The starting design is a 91-residue minibinder that lays its first helix on a hydrophobic patch of a bacterial DUF5615 domain-containing protein and pairs a short strand with one of the target's own.

Target sequence: MTIWIDAHLSPAIAGWINSTFGVIALALRDIGLRDAEDREIFEAAKAQGVIIMTKDRDFVDLVDR

Starting design: MSEEEKAENVRKALLAIVGLSLEQAYEEGDEEDVEYLVEMFEKIKNLGEDDYEELRYMAVYVNVSDKFSKKSGEKAIELGEEIVEKYKKAQ

Modelled complex:
Amino acid sequence: MTIWIDAHLSPAIAGWINSTFGVIALALRDIGLRDAEDREIFEAAKAQGVIIMTKDRDFVDLVDR
Amino acid sequence: MSEEEKAENVRKALLAIVGLSLEQAYEEGDEEDVEYLVEMFEKIKNLGEDDYEELRYMAVYVNVSDKFSKKSGEKAIELGEEIVEKYKKAQ
């Protein structure tokens, strides 16, 4: 299980998660999705089965649907 | 490490970050953000140990500043729990 950190969030969150919980977390800025649209992020996350941390409530509502 | 243990570590990581987001929102008096984060915190807290499929694909609302506090994981979760309880008492 992997966590993706949205581009508007600090990449430091990923580092803290990795070191504190031993969980794989990647900042979207670091994996080439910095400028990706919500639809692209949604589809990529669905294909890979990852958790997304985001500041965008509308995106959360989309996934929860 | 078993898949169950990995999933539990993931669940704890999510609770911790949402807890830190709750601290910030509560301190700022952002009532709408607090309400959303309380619901998010409780959703994650109520995931059972066998709900690892739900953890494979979900979105978690968080909102922490660049001044992100580096508390211990357990302390961040405890903080989230305390704020949720305060919020419920105020309702």

The binder's first helix covers target Trp16, Ile17, Phe21, Ile51 and Met53, while its Met58, Val60 and Val62 form backbone hydrogen bonds with target Ile52 and Thr54. In its second helix, Asp33 and Lys43 make salt bridges to target Arg57 and Asp64. All structures and changes in binding described here come from computation, not experiment.

The first variant, A13V/Y36V, replaces an alanine resting on target Phe21 and a tyrosine that lies against target Arg57 and hydrogen-bonds to Asp61. Predicted affinity is lower. Binder Val13 touches more of the patch but may crowd it, and Val36 cannot supply the hydrogen bond. The starting design remains the parent sequence, which changes only when a variant improves on it.

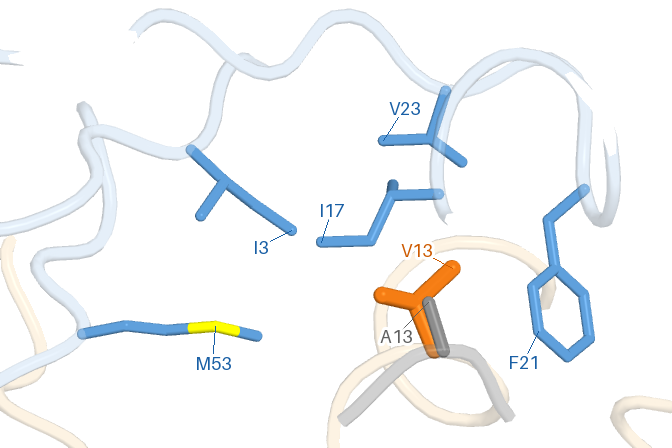
A13V beside target Ile3, Ile17, Phe21 and Val23, with the old side chain gray, the new one orange and target residues blue. Here and below, any dashes link polar atoms that lie close in one sampled model; some don't hold up in repeat predictions, and the text doesn't count them.

L14D/Y57M alters a leucine packed against target Ile51 and a tyrosine against target Lys46. Predicted binding is much weaker. Binder Met57 keeps the tyrosine's partner, but Asp14 brings a charge up to target Met53, where shedding its water is probably costly.

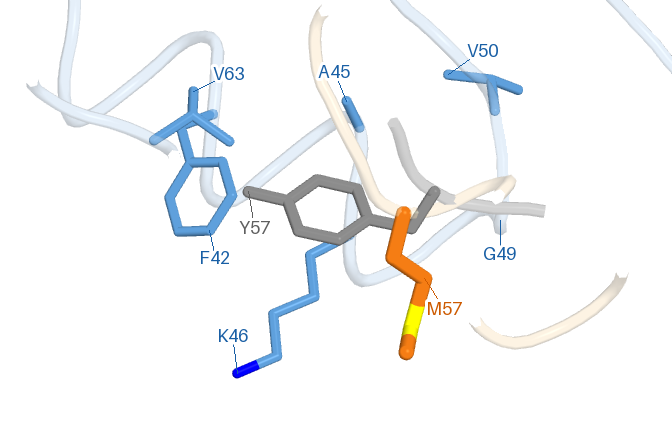
Y57M near target Ala45, Lys46 and Val50.

A13G/L14D pairs the same aspartate with removal of the methyl group facing target Phe21. This too is a far poorer predicted binder. Binder Gly13 only grazes the patch, and Asp14 sits against target Ile3 and Met53. The shared swap points toward the buried charge, although glycine may also loosen the helix.

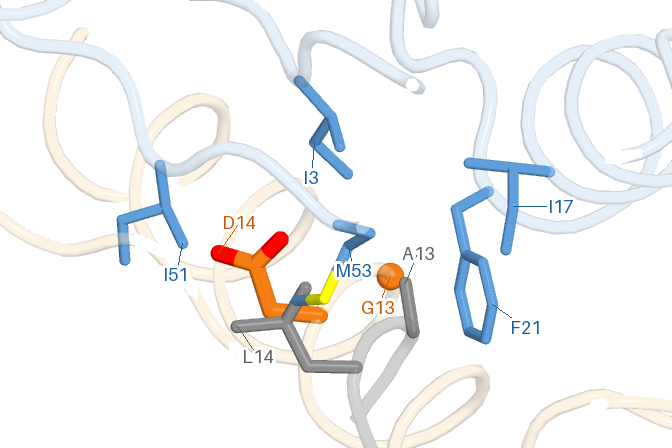
L14D and A13G among target Ile3, Phe21, Ile51 and Met53.

In K12M/V60T/F68L, the original residues respectively touch target Phe21, pair with the target strand, and cover target Ile13 and Trp16. The combination is predicted to be deleterious. All of these interactions persist, and binder Leu68 adds a backbone hydrogen bond to target Trp16, so the contacts do not explain the decline.

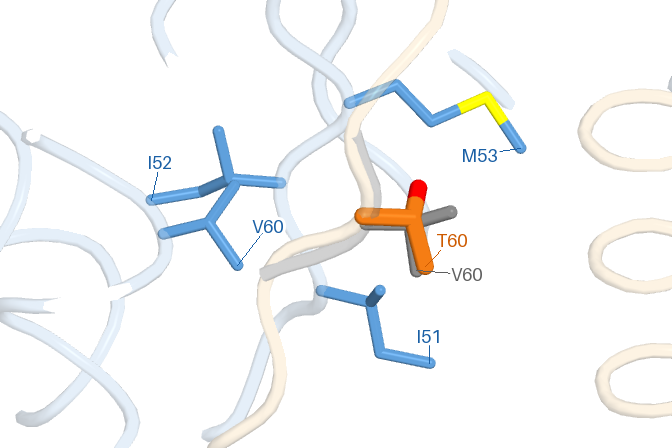
V60T beside target Ile51, Ile52 and Met53.

L20A/Y61D changes a leucine that brushes target Trp16 and a tyrosine lying on target Lys55 and Arg57. Predicted affinity is far lower, and the binder can no longer be placed with confidence. Losing nonpolar surface at both sites is a possible cause, but there are no reliable contacts to inspect.

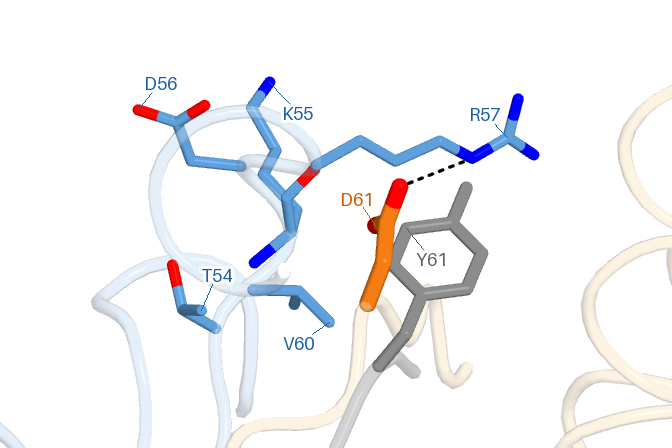
Y61D near target Lys55, Asp56 and Arg57.

Y57N/G73P replaces the tyrosine on target Lys46 and a glycine barely reaching target Trp16, Thr20 and Phe21. Predicted binding is stronger. Binder Asn57 hydrogen-bonds to the backbone of target Ala45 and Lys46, touches Gly49 and pairs its main chain with Val50. The ring of binder Pro73 settles on target Thr20 and Phe21. Either could account for the gain, and both enter the parent sequence.

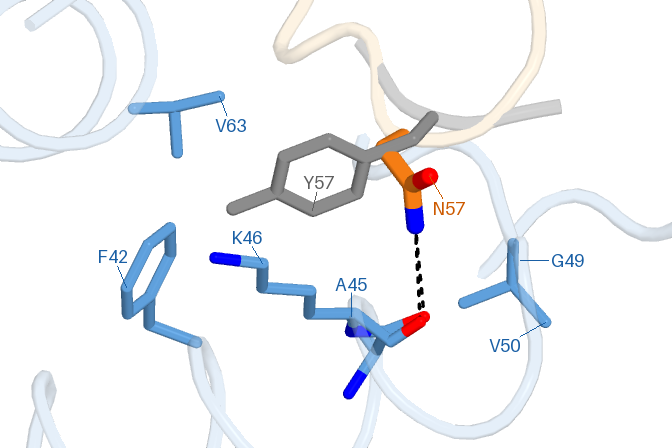
Y57N near target Ala45, Lys46, Gly49 and Val50.

N9Q/I17M involves an asparagine hydrogen-bonded to the backbone of target Phe21 and an isoleucine on target Trp16 and Met53. The result is a better predicted binder. Binder Gln9 gives up the hydrogen bond, while Met17 extends to target Ile13 as well, suggesting that a long, flexible side chain suits this recess. Both swaps are carried forward.

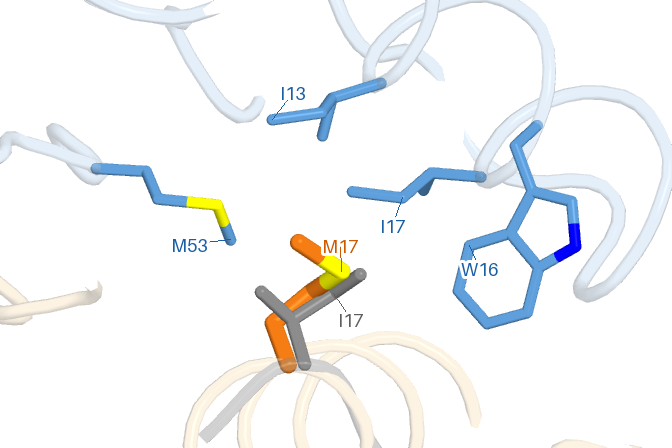
I17M among target Ile13, Trp16, Ile17 and Met53.

V10A/Y36F trims a valine touching target Met1, Ile3 and Val23, and removes the hydroxyl from the tyrosine bonded to target Asp61 and the Arg57 backbone. The pair is predicted to be neutral and is not kept. Binder Ala10 retains only target Val23, and Phe36 keeps its packing without the hydrogen bonds. That hydroxyl appears dispensable here.

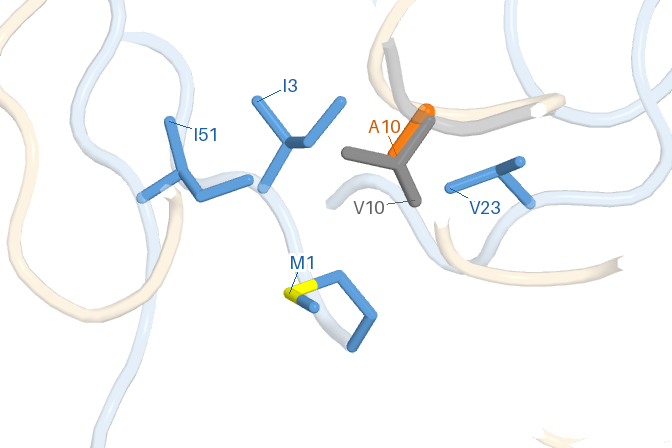
V10A near target Met1, Ile3 and Val23.

K6V/N57T/F68I changes a lysine skimming target Val23, the asparagine bonded to the target backbone, and a phenylalanine on target Ala12, Ile13 and Trp16. Predicted affinity hardly moves, so the parent sequence stays. Binder Val6 makes only glancing contact, Ile68 still covers target Ile13 and Trp16, and Thr57 loses the hydrogen bonds. Those bonds may matter less than their tidy geometry suggests.

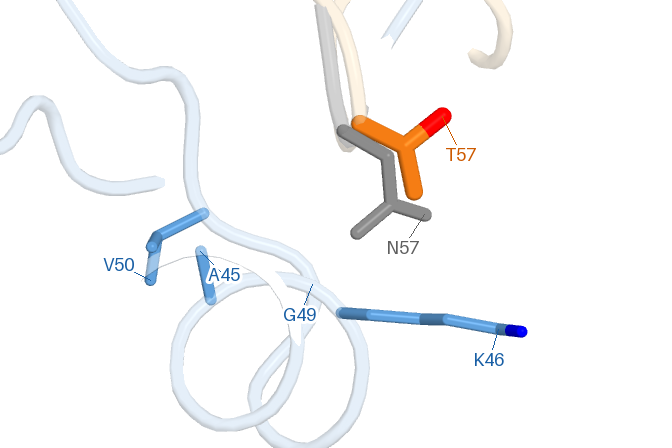
N57T near target Ala45, Lys46, Gly49 and Val50.

K6Q/V10A/D51L revisits that lysine and the valine on target Met1, Ile3 and Val23, and replaces an aspartate with no steady target contact. Predicted affinity is higher, and this becomes the parent sequence. Binder Gln6 hydrogen-bonds to the backbone of target Met1, Tyr52 now touches that methionine, and Leu55 reaches target Ile51. Binder Leu51 stays off the interface, so any effect is presumably indirect. Since V10A also appeared in a neutral variant, the other swaps may matter more.

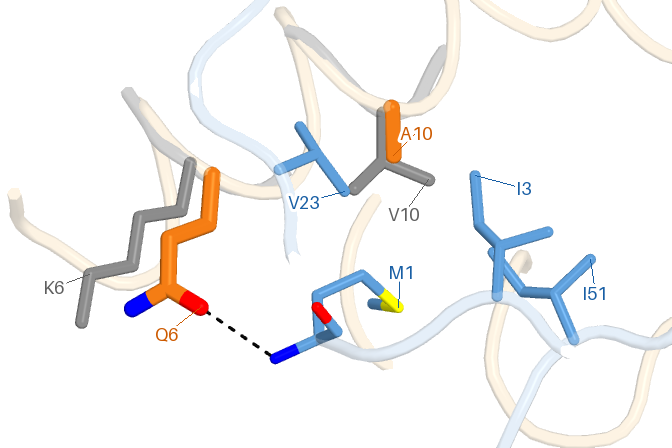
V10A and K6Q near target Met1, Ile3 and Val23.

Q6Y/A10Y puts aromatic rings in place of the glutamine bonded to target Met1 and the alanine on target Val23. Predicted binding is weaker. Binder Tyr6 trades the hydrogen bond for contact with target Val23, while Tyr10 spreads over the target's N-terminus and bonds to the backbone of Met1 and Ile24. Despite the added contacts, two rings a turn apart may be too bulky.

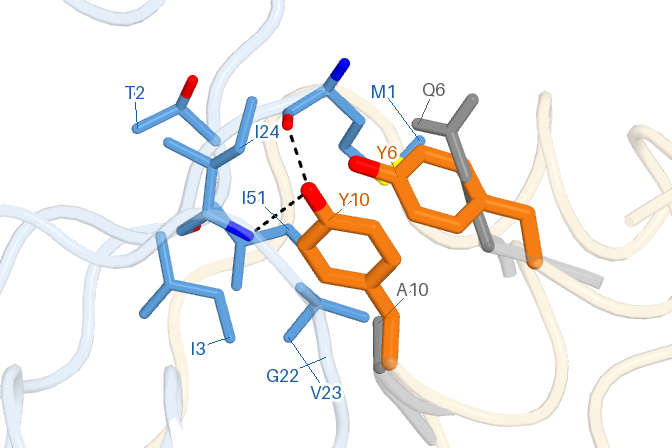
A10Y and Q6Y near target Met1, Thr2, Ile3, Val23 and Ile24.

M17S/L55V shortens the methionine spanning target Ile13, Trp16 and Met53 and the leucine on target Met1 and Ile51. This variant is a poorer predicted binder. Binder Val55 keeps both partners, whereas Ser17 reaches only target Met53. A small polar residue probably leaves the hydrophobic recess underfilled.

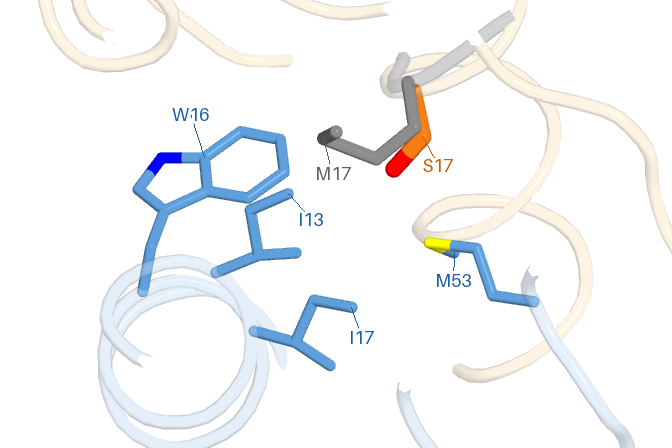
M17S among target Ile13, Trp16, Ile17 and Met53.

A13M/P73N replaces the alanine against target Ile17 and Phe21 and the proline on target Thr20 and Phe21. The change is predicted to be strongly deleterious. Binder Met13 pushes on to target Ile3 and Met53, Asn73 loses target Thr20, and binder Ala10 slips off target Val23. As with valine earlier, extra bulk at position 13 may keep the helix from seating, though losing proline could contribute.

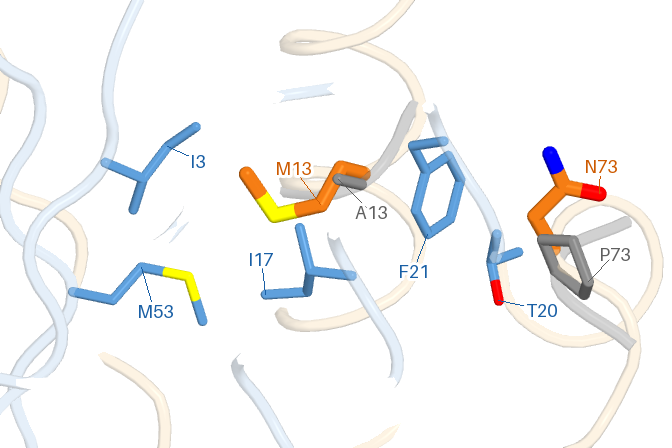
A13M and P73N near target Ile3, Ile17, Thr20, Phe21 and Met53.

L14V/A16G shrinks the leucine on target Ile51 and an alanine lightly touching target Trp16 and Phe21. Predicted affinity is much lower. Binder Val14 meets target Met53 instead, Gly16 has no lasting contact, and Ala10, Leu55 and Asn57 each lose a target neighbor. Leucine's reach may be needed, and both new residues are also poorer helix formers.

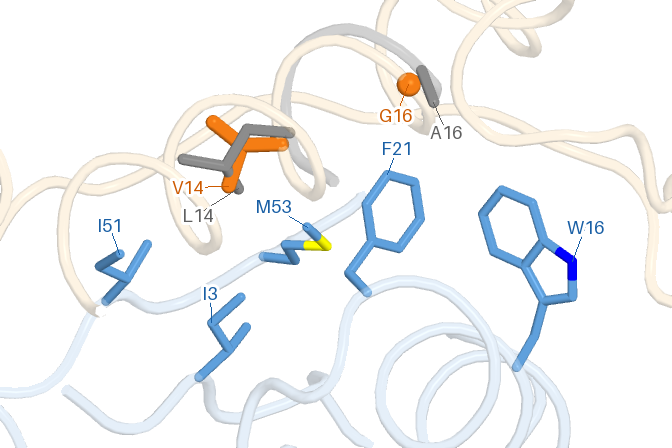
L14V and A16G near target Trp16, Phe21, Ile51 and Met53.

A13G/R56K/Y61W alters the alanine on target Ile17 and Phe21, an arginine grazing target Met1, Gly49 and Val50, and the tyrosine on target Lys55 and Arg57. Predicted binding weakens. Binder Lys56 remains peripheral, and Trp61 gains target Asp56 and a hydrogen bond to the Lys55 backbone. However, binder Gly13 nearly loses touch with the patch and Tyr36 lets go of target Asp61. The missing methyl is a plausible cause, though the tryptophan may share responsibility.

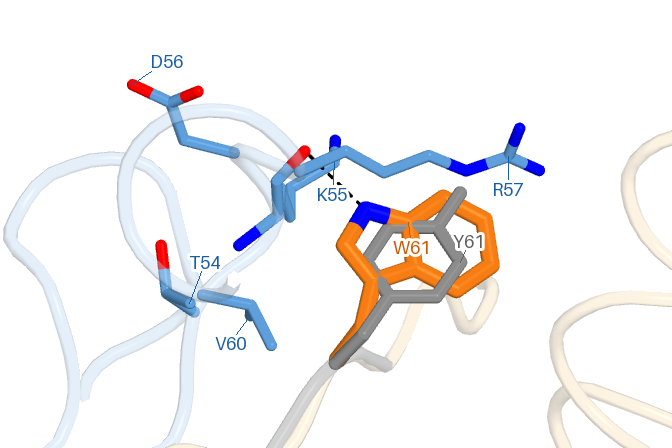
Y61W near target Lys55, Asp56 and Arg57.

R56K/F68L combines the swap of that peripheral arginine with replacement of the ring on target Ala12, Ile13 and Trp16. Predicted affinity is essentially unchanged. Both new residues keep the old contacts, which suggests that these swaps were not the trouble in the earlier variants containing them. The parent sequence is retained.

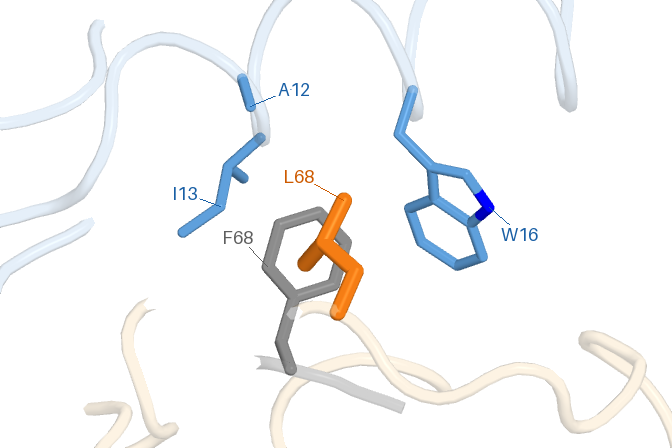
F68L beside target Ala12, Ile13 and Trp16.

E32D/F68V shortens a glutamate that only just reaches target Arg57, along with the same phenylalanine. This is predicted to be neutral and is not adopted. Binder Asp32 forms a salt bridge with target Arg57, and Val68 keeps the ring's partners. The bridge may add little because the arginine already pairs with binder Asp33.

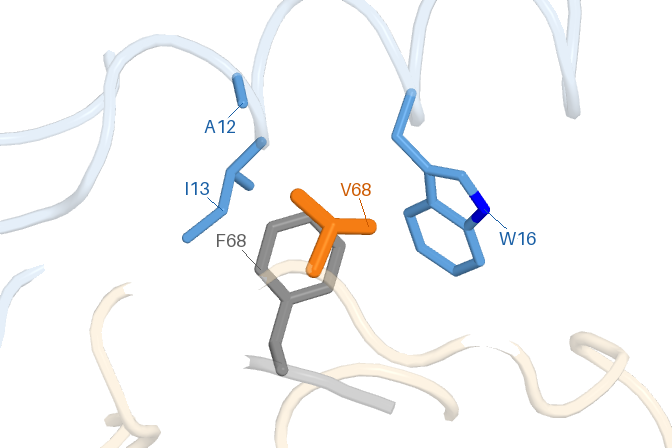
F68V beside target Ala12, Ile13 and Trp16.

Q6E/A10L/K12N changes the residues contacting the target's Met1 backbone, Val23 and Phe21, respectively. Predicted binding is about as strong as before, leaving the parent sequence in place. Binder Glu6 and Asn12 preserve their contacts, while Leu10 adds target Met1, Ile3 and Ile51. Position 10 seems to accommodate aliphatic side chains of several sizes without a clear preference.

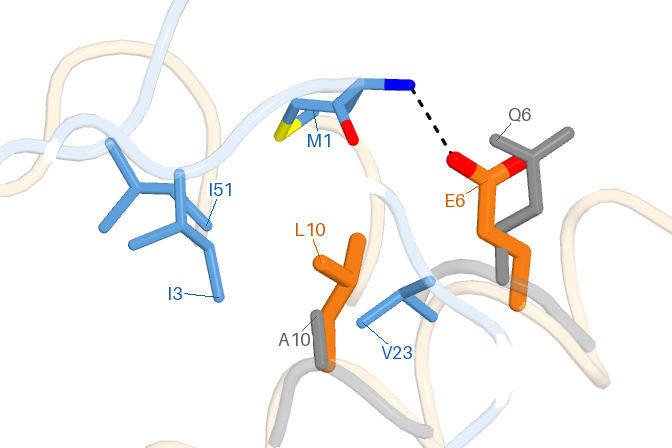
A10L and Q6E near target Met1, Ile3, Val23 and Ile51.

The best design overall carries K6Q/N9Q/V10A/I17M/D51L/Y57N/G73P. Its modelled interface is confident, and its predicted affinity is far higher than that of the starting design.

Final design: MSEEEQAEQARKALLAMVGLSLEQAYEEGDEEDVEYLVEMFEKIKNLGEDLYEELRNMAVYVNVSDKFSKKSPEKAIELGEEIVEKYKKAQ

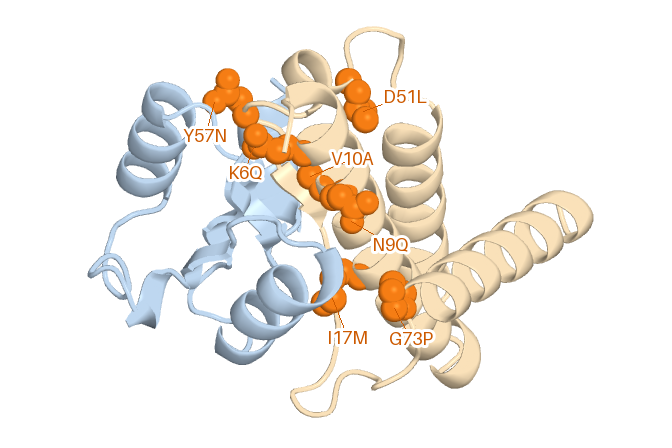
The final complex, with the target pale blue, the binder pale orange and side chains that differ from the start as orange spheres.

For this target, the predictions favor a closely fitted hydrophobic helix beside a paired strand, although swaps made in combination leave each position's share uncertain. On the binder's helix, they favor alanine at 13 against target Ile17 and Phe21, leucine at 14 against target Ile51, and methionine at 17 across target Ile13, Trp16 and Met53. Binder residues 58 to 62 supply the backbone pairing, with Tyr61 over target Lys55 and Arg57, and Asp33 and Lys43 provide flanking salt bridges. At the edges, the favored binder has Gln6 bonded to the target's N-terminus, Pro73 on target Thr20 and Phe21, and a small polar residue at 57. Binder positions 10 and 68 accept a range of nonpolar side chains.

The predictions disfavor variants with charge or a shorter side chain at binder position 14, glycine or extra bulk at 13, glycine at 16, serine at 17, paired tyrosines at 6 and 10, or Ala20 together with Asp61. Additional contacts alone do not reliably raise predicted affinity, which seems to depend more on how well each side chain fits its space.